An antibody Fv against coproheme decarboxylase

The starting design is an antibody Fv sitting on a mostly helical surface of coproheme decarboxylase from Actinomycetota, with the heavy chain making nearly all the contact. The structures and binding changes described here are computational predictions, and none has been confirmed by measurement.

Target sequence: MTIRGTYDLSGLRADADLMIWWHAETADQLQQAYSLFRRTKLGRALEPVWSNMALHRPAEFNRSHIPSLLADETPRAYVSVYPFVRSYDWYLLPDEDRRRMLADHGKMARGYPDVRANTVASFSLGDYEWILAFEADELHRIVDLMRHLRASEARIHVREEIPFFTGRRKDIAELIAGLA

Starting design: VH: QVQLPESGPRLVKPSETLSLTCSVSGESSNWLFSVFTWIRQHPGKGLEWIGNIDVIRDTDYSPSLKTRLTISIDTSKNQFYLRLNSATAADTAVYYCARPPDFNEEPIEYLYQLAVWGQGTTVTVSS VL: DIVMTQSPLSLPVTPGEPASISCRSSQSLLDSDGNNYLDWYLQKPGQSPQLLIYLASNRASGVPDRFSGSGSGTYFTLKISRVEAEDVGVYYCMQSIQLPLTFGQGTKVEIK

Predicted structure:
């Protein structure tokens, strides 16, 4: 079981102050951790705003791809977490069209190697198909990447892409000391 | 692998303040589920719970010690502290710190799972 | 406060034989979640206490399977199926259902 980070959301989003990102080998471990957290004094003082579970599954067109969270990569100073759902026709498109659009999308992201991506599957686990987390040491790099990718053809095949939870990674004790 | 060394003066004069430090190994980000506990053992006697503290600095104190007792935490130093004012000979004991398992290494099944103990430090209160 | 009472307070044992220690609480340790908040600790000579059994019947990591816990409500038992020389020390039960946390008086197990 790993806590990848605790994040300060204060002032970046009106309805949330703290975000926690953890991962484990099994879904049972994640559920147990959530239940235990809710019993802590801290967890009892918090109101849940948004909570989602997702799984790492081999990518359709890049089966060896490992998200940053599983690649032994150091967590970055900032994270932006959001869900996304493809257009209704996306999975009915010919494989070569989907492969081409994803390849073009990936090519457009090559100028942003300092922005680490985590795309994990959430089909049937909640209300979304995918959960995405971008990590970077400079917040503007995430903003610049997202603006750049708006010109990607794959972008027309997204029908849900909110809410966004963006925060700064902090030690939990420092984060708690900063809350009123 | 998780270590909890206690430190502090081993001899305290009556009416003085007993002060102890417990050092916690590992990253403070792993403290979300941790309740840090002080326990003491009088010479030739059993174990007595003193109090505990968590990451939000919320404390619980033994009713018999509450008026003299302060437990605090300094997360930048990975340390938590015991401070017992107006010491008497009755406070002579071995003092232990204890905690649940490190969340990254073993499951924590409940908050007072005292799986990790310090080596203990003997404090003598005498003139 | 919940009073914890252990029996016996002294238990001389012969290696290879079974041993049993009881613990009785002044109030039920069974919570609404179905767990009994009763733990067992062993303090070997010159050492800090170590957790043996948690939530009445679960062995802690690294504890041999000759140790077992049972009981519910107000009466609990720790059993050692075949005592070994390294099992000597003082055994304590502790309740964690409410504050203050309270321990039994201890049972000293020693080779006779």
């Amino acid at each position: 079981m790993t806590i990848r980070g605790t994040y300060d959301l204060s002032g970046l989003r009106a309805d949330a102050d703290l975000m926690i990102w953890w991962h484990a080998e099994t879904a049972d471990q994640l559920q147990q951790a959530y239940s235990l957290f809710r019993r802590t004094k801290l967890g009892r003082a918090l109101e849940p705003v948004w909570s989602n579970m997702a799984l790492h599954r081999p990518a359709e067109f890049n089966r060896s791809h490992i998200p940053s969270l599983l690649a032994d990569e150091t967590p970055r100073a900032y994270v932006s977490v959001y869900p996304f759902v493809r257009s209704y026709d996306w999975y009915l498109l010919p494989d070569e069209d989907r492969r081409r659009m994803l390849a073009d999308h990936g090519k457009m992201a090559r100028g942003y190697p300092d922005v680490r991506a985590n795309t994990v599957a959430s089909f049937s686990l909640g209300d979304y198909e995918w959960i995405l987390a971008f990590e970077a040491d400079e917040l503007h790099r995430i903003v610049d990447l997202m603006r750049h990718l708006r010109a990607s053809e794959a972008r027309i095949h997204v029908r849900e892409e909110i809410p966004f939870f963006t925060g700064r990674r902090k030690d939990i004790a420092e984060l708690i000391a900063g809350l009123a | 692998q998780v270590q909890l060394p206690e430190s502090g003066p081993r001899l305290v004069k009556p009416s003085e303040t007993l002060s102890l430090t417990c050092s916690v190994s590992g990253e403070s980000s792993n403290w979300l589920f941790s309740v840090f506990t002080w326990i003491r053992q009088h010479p030739g006697k059993g174990l007595e719970w003193i109090g505990n503290i968590d990451v939000i600095r919320d404390t619980d104190y033994s009713p018999s010690l509450k008026t003299r007792l302060t437990i605090s935490i300094d997360t930048s130093k990975n340390q938590f502290y015991l401070r017992l004012n107006s010491a008497t000979a009755a406070d002579t004991a071995v003092y232990y710190c204890a905690r649940p398992p490190d969340f990254n290494e073993e499951p924590i099944e409940y908050l007072y799972q005292l799986a990790v103990w310090g080596q203990g430090t003997t404090v003598t209160v005498s003139s | 406060d919940i009073v914890m009472t252990q029996s016996p307070l002294s238990l001389p044992v012969t290696p290879g034989e079974p041993a049993s220690i009881s613990c009785r609480s002044s109030q039920s340790l069974l919570d609404s979640d179905g767990n009994n908040y009763l733990d067992w600790y062993l303090q070997k000579p010159g050492q800090s206490p170590q957790l043996l059994i948690y939530l009445a019947s679960n062995r802690a990591s690294g504890v041999p399977d000759r140790f077992s816990g049972s009981g519910s409500g107000t009466y609990f038992t720790l059993k050692i199926s075949r005592v070994e020389a390294e099992d000597v020390g003082v055994y304590y039960c502790m309740q964690s259902i409410q504050l203050p946390l309270t321990f039994g008086q201890g049972t000293k197990v020693e080779i006779k």

Numbering is sequential along each chain, with no antibody scheme applied. In CDR-H1, heavy-chain L32 lies against target I3, I20 and I172, and heavy-chain F33 against target W22, A33, L36 and F37. In CDR-H2, heavy-chain V55 and I56 extend this nonpolar contact across target L42, I172, A173 and I176, while aspartates gather around target K41. CDR-H3 reaches from the target's N terminus to its L36 and T40, and light-chain D33 forms a salt bridge with target R39. Each variant is compared with its parent, the best design up to that point.

In this model, heavy-chain D54M appears to leave the Fv worse at binding. The aspartate rests against target K41, which also forms salt bridges with heavy-chain D58 and D60. The methionine cannot be placed reliably, but removing negative charge beside that lysine is a plausible cost.

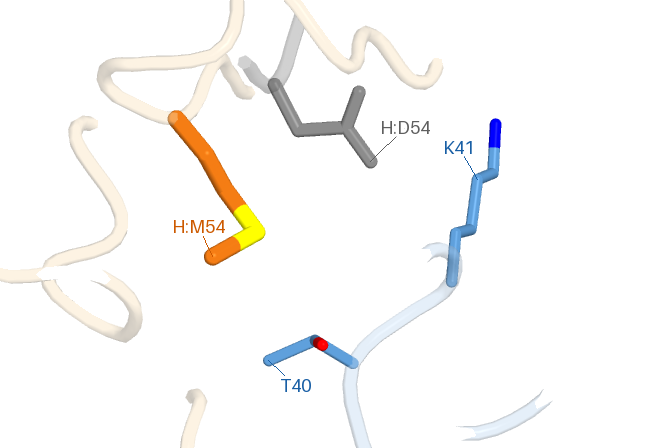
Heavy-chain D54M beside target T40 and K41, with the old side chain gray, the new one orange and target residues blue. These views use one predicted model apiece and draw its polar contacts as dashes; some don't hold up in repeat predictions, and the text doesn't count them.

Heavy-chain L111G pushes predicted binding sharply downward. This CDR-H3 leucine covers target L36 and T40. The variant has no dependable pose, though glycine presumably leaves that surface uncovered and makes the loop more flexible.

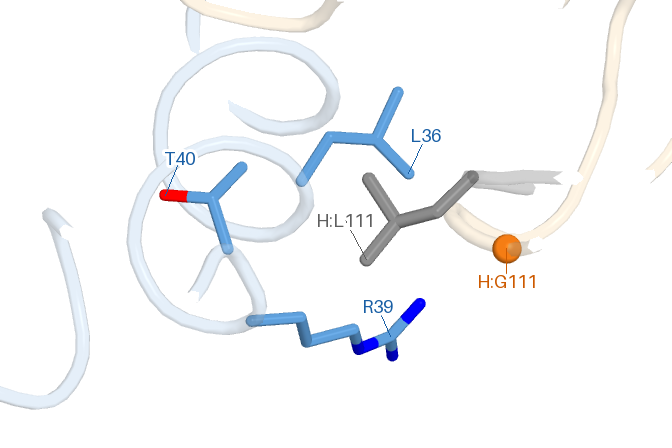
Heavy-chain L111G with target L36, R39 and T40.

For heavy-chain F103Y+L111P, the computed binding is much weaker. In the parent, heavy-chain F103 meets target M1, I3 and A33, a nonpolar setting that may not suit a hydroxyl, while proline would alter both the side chain and the backbone freedom at 111. With no trustworthy structure, this pair cannot tell us which replacement is responsible.

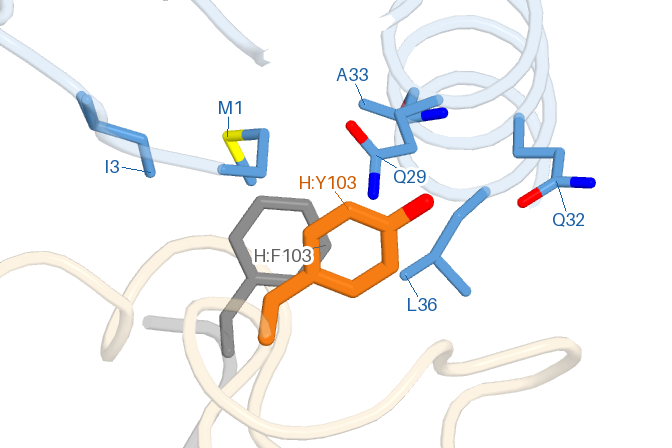
Heavy-chain F103Y among target M1, I3, Q29, Q32, A33 and L36.

Against the parent, heavy-chain S28V+Y110L is predicted to be far weaker. Both original residues are peripheral: the serine grazes target D171 and I172, and the tyrosine brushes target L36. Such light contacts do not explain the loss, and the variant's placement is uncertain.

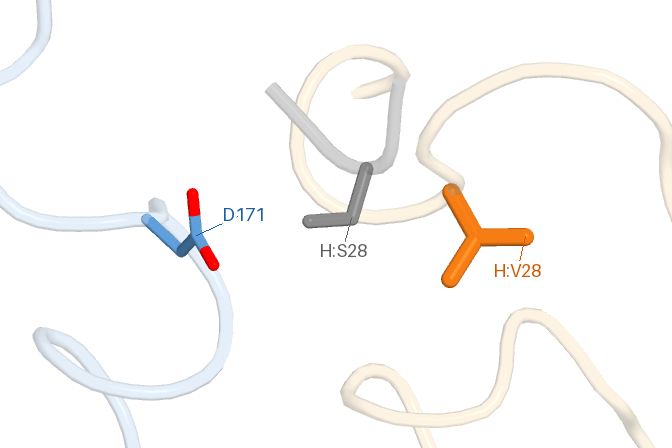
Heavy-chain S28V near target D171, with the variant laid onto the parent's pose.

Heavy-chain Y110L alone seems to hurt modelled binding, though less severely than the pair did. No reliable pose emerges here either. Since the tyrosine hardly reaches target L36, its ring may matter more for supporting CDR-H3, and the comparison suggests that heavy-chain S28V adds a cost of its own.

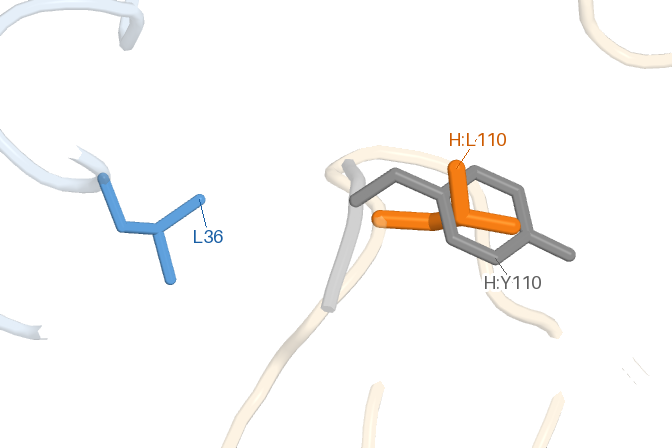
Heavy-chain Y110L next to target L36.

In the model, heavy-chain I108Y appears to make the Fv a much poorer binder. The isoleucine sits against target L36, and the tyrosine has no well-determined position. A long aromatic side chain may simply be too large where the loop meets this helix.

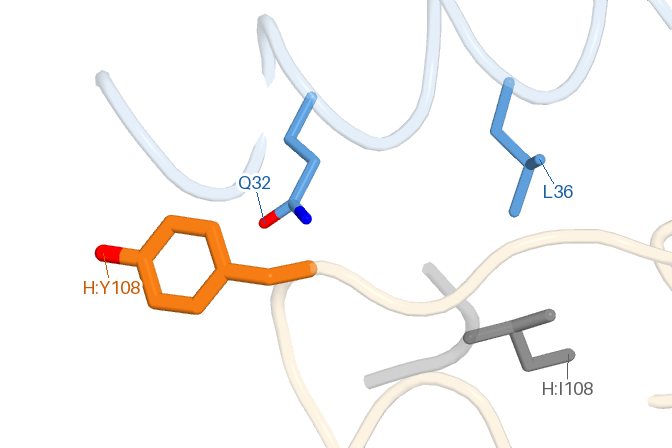
Heavy-chain I108Y superimposed on the parent's pose, with target Q32 and L36.

Heavy-chain D54Y drives expected binding steeply down. As with methionine, the contact with target K41 gives way to an uncertain pose. Both replacements remove charge and add bulk, so a small acidic residue seems preferable, although size and charge are not separated here.

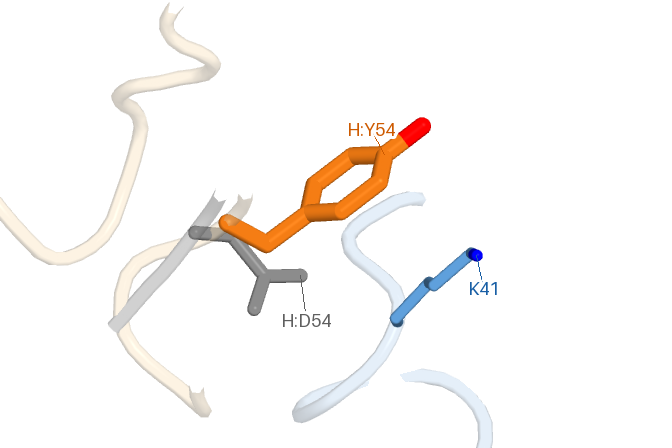
Heavy-chain D54Y beside target K41.

For heavy-chain I108P+L111P, the computation gives much tighter binding, and this variant becomes the parent. Heavy-chain P108 keeps the contact with target L36, while heavy-chain P111 lies against target R39 and T40, where leucine met L36 and T40. Elsewhere, heavy-chain F103 gains target Q32 and L36, heavy-chain F33 gains target M1, and heavy-chain V55 loses target A173.

Proline restricts the backbone while offering a compact nonpolar ring, so the pair may hold CDR-H3 in a shape that fits the helix. Neither replacement can be credited alone. L111P also belongs to the unfavorable pair with F103Y, so its company evidently matters.

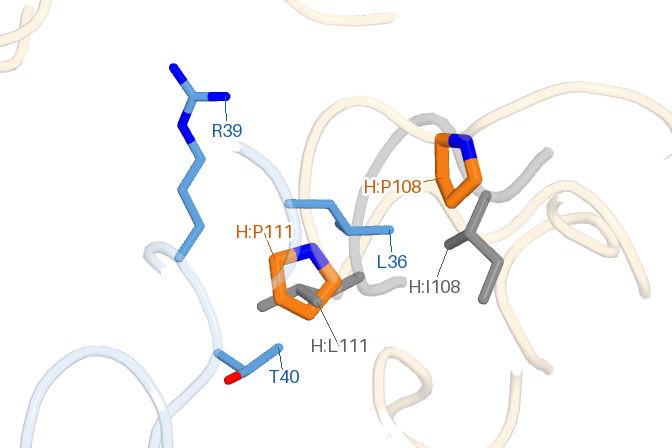
Heavy-chain I108P+L111P with target L36, R39 and T40.

Compared with this new parent, heavy-chain F103V+E109M is predicted to bind far more weakly. The parent's phenylalanine now spans target M1, Q29, Q32, A33 and L36, and its glutamate makes a backbone hydrogen bond to target R39. The variant cannot be positioned with confidence, but methionine could keep a backbone bond, whereas valine could hardly cover the same surface as the ring.

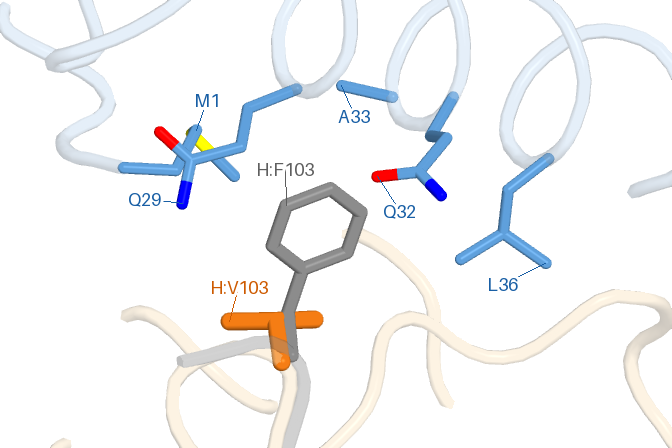
Heavy-chain F103V overlaid on the parent's pose, with target M1, Q29, Q32, A33 and L36.

Heavy-chain F103V by itself seems to hurt predicted binding badly. Again there is no dependable pose, but this replacement is enough for a large loss with position 109 unchanged. The short, branched valine probably cannot reach both target M1 and the helix.

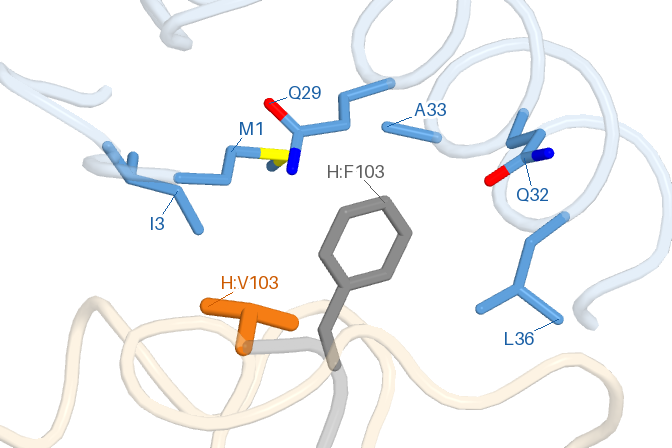
Heavy-chain F103V among target M1, I3, Q29, Q32, A33 and L36.

As modelled, heavy-chain S29T leaves binding about where it was, and the parent keeps serine. Neither residue holds a steady contact with the target, so the extra methyl group apparently has little to gain or disturb.

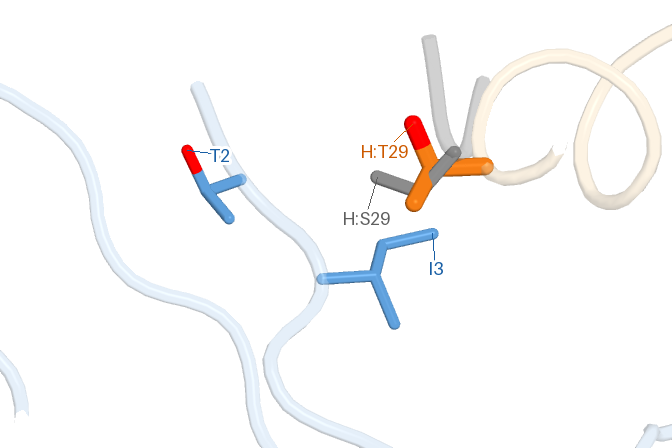
Heavy-chain S29T near target T2 and I3.

Heavy-chain S29L+F103M moves computed binding downward. The leucine picks up target I3, but the methionine retains only target A33 and L36, giving up M1, Q29 and Q32. Heavy-chain P107 also leaves target Q32, and light-chain D33 loses its salt bridge to target R39. These losses probably outweigh the new contact, although neither replacement is tested alone.

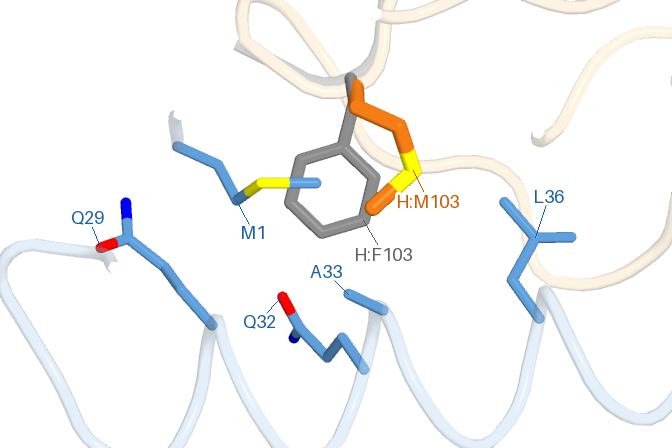
Heavy-chain F103M with target M1, Q29, Q32, A33 and L36.

The prediction for heavy-chain F103W is much weaker binding. Tryptophan touches the same target residues as phenylalanine, and the only contact lost is the packing of heavy-chain N104 against target M1. That hardly explains so large a drop; perhaps the bigger ring fits only by straining the loop.

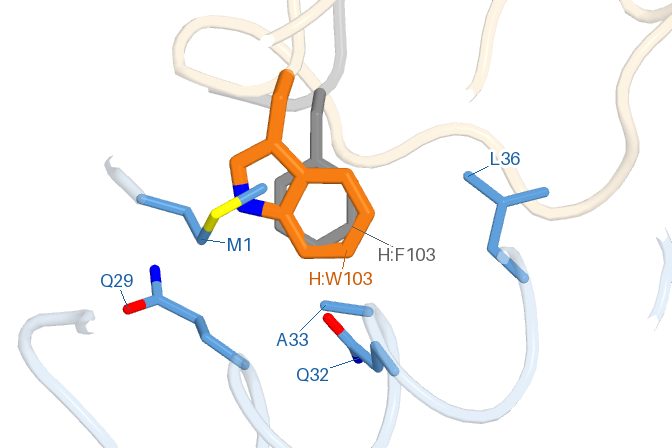
Heavy-chain F103W against target M1, Q29, Q32, A33 and L36.

Relative to the parent, heavy-chain E109V is predicted to bind more strongly, and it is carried forward with the prolines. The hydrogen bond to target R39 uses the backbone and persists, so the contacts do not explain the gain. The β-branched valine may further restrict the loop. Being near an arginine does not necessarily make an acidic side chain useful.

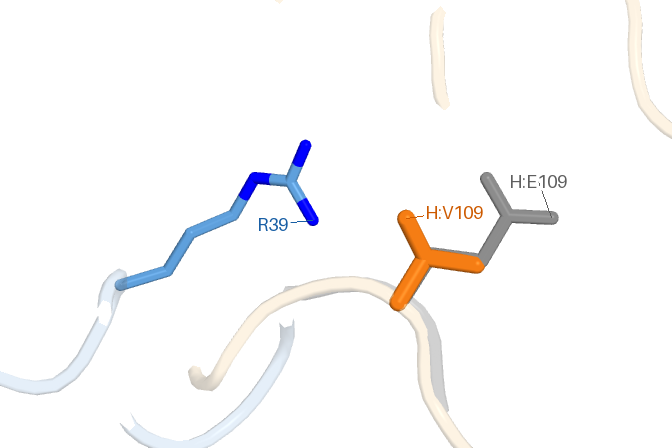
Heavy-chain E109V beside target R39.

Heavy-chain N30L seems to help modelled binding, and it too joins the parent. The asparagine only skims target M1 and I3, whereas leucine packs against both. Matching these nonpolar side chains with another likely extends the hydrophobic patch already formed by heavy-chain L32 and F33.

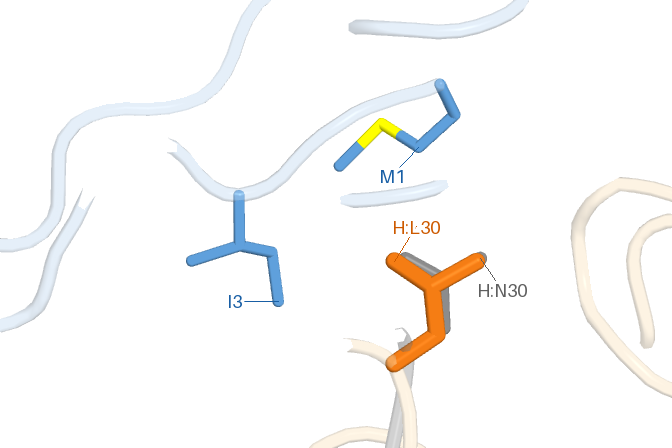
Heavy-chain N30L with target M1 and I3.

In this model, heavy-chain F103L appears to leave the Fv far worse at binding, so phenylalanine stays. Leucine keeps target M1 but loses Q29, Q32, A33 and L36. The effects spread: heavy-chain L30 comes off target M1 and I3, and heavy-chain I56 off target A173. New contacts from heavy-chain S29 to target I3 and heavy-chain P111 to target L36 do not compensate. This suggests that the phenyl ring also helps seat the neighboring loops.

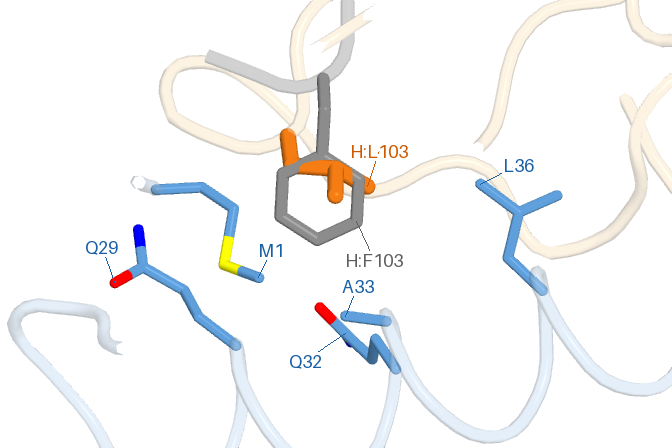
Heavy-chain F103L among target M1, Q29, Q32, A33 and L36.

The best design overall carries heavy-chain N30L+I108P+E109V+L111P. It has a confidently modelled interface and is predicted to bind far better than the starting Fv.

Final design: VH: QVQLPESGPRLVKPSETLSLTCSVSGESSLWLFSVFTWIRQHPGKGLEWIGNIDVIRDTDYSPSLKTRLTISIDTSKNQFYLRLNSATAADTAVYYCARPPDFNEEPPVYPYQLAVWGQGTTVTVSS VL: DIVMTQSPLSLPVTPGEPASISCRSSQSLLDSDGNNYLDWYLQKPGQSPQLLIYLASNRASGVPDRFSGSGSGTYFTLKISRVEAEDVGVYYCMQSIQLPLTFGQGTKVEIK

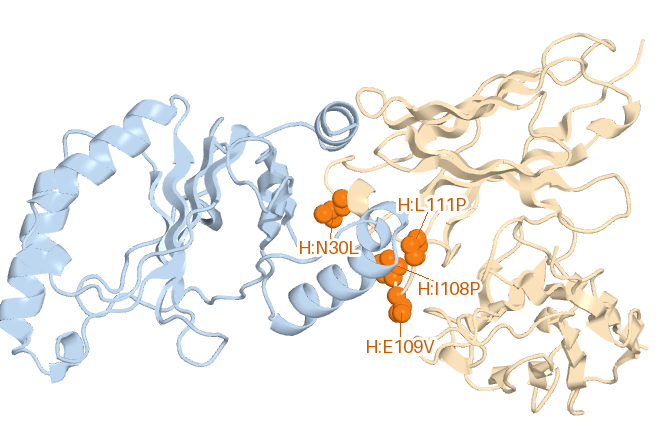
The whole final complex, with the target pale blue, the binder pale orange and the side chains that differ from the start as orange spheres.

For this target, the predictions favor a closely fitted hydrophobic center with acidic partners for the lysine and arginine beside it. Heavy-chain L30, L32 and F33 supply nonpolar side chains to the patch around target M1, I3, W22 and F37, and heavy-chain V55 and I56 cover the region around target I172. Heavy-chain position 103 prefers phenylalanine, bridging target M1 and the helix from Q29 to L36. Further along CDR-H3, the favored residues are compact and restrict the backbone: prolines together at 108 and 111, and valine at 109. The salt bridges run from heavy-chain D58 and D60 to target K41, and from light-chain D33 to target R39.

In the heavy chain, the predictions argue against valine, leucine or tryptophan at 103, and less conclusively against tyrosine or methionine, which appear there only in pairs. They also disfavor bulky neutral residues at 54, tyrosine at 108, glycine at 111, and leucine in place of Y110, even though that tyrosine makes little direct contact with the target.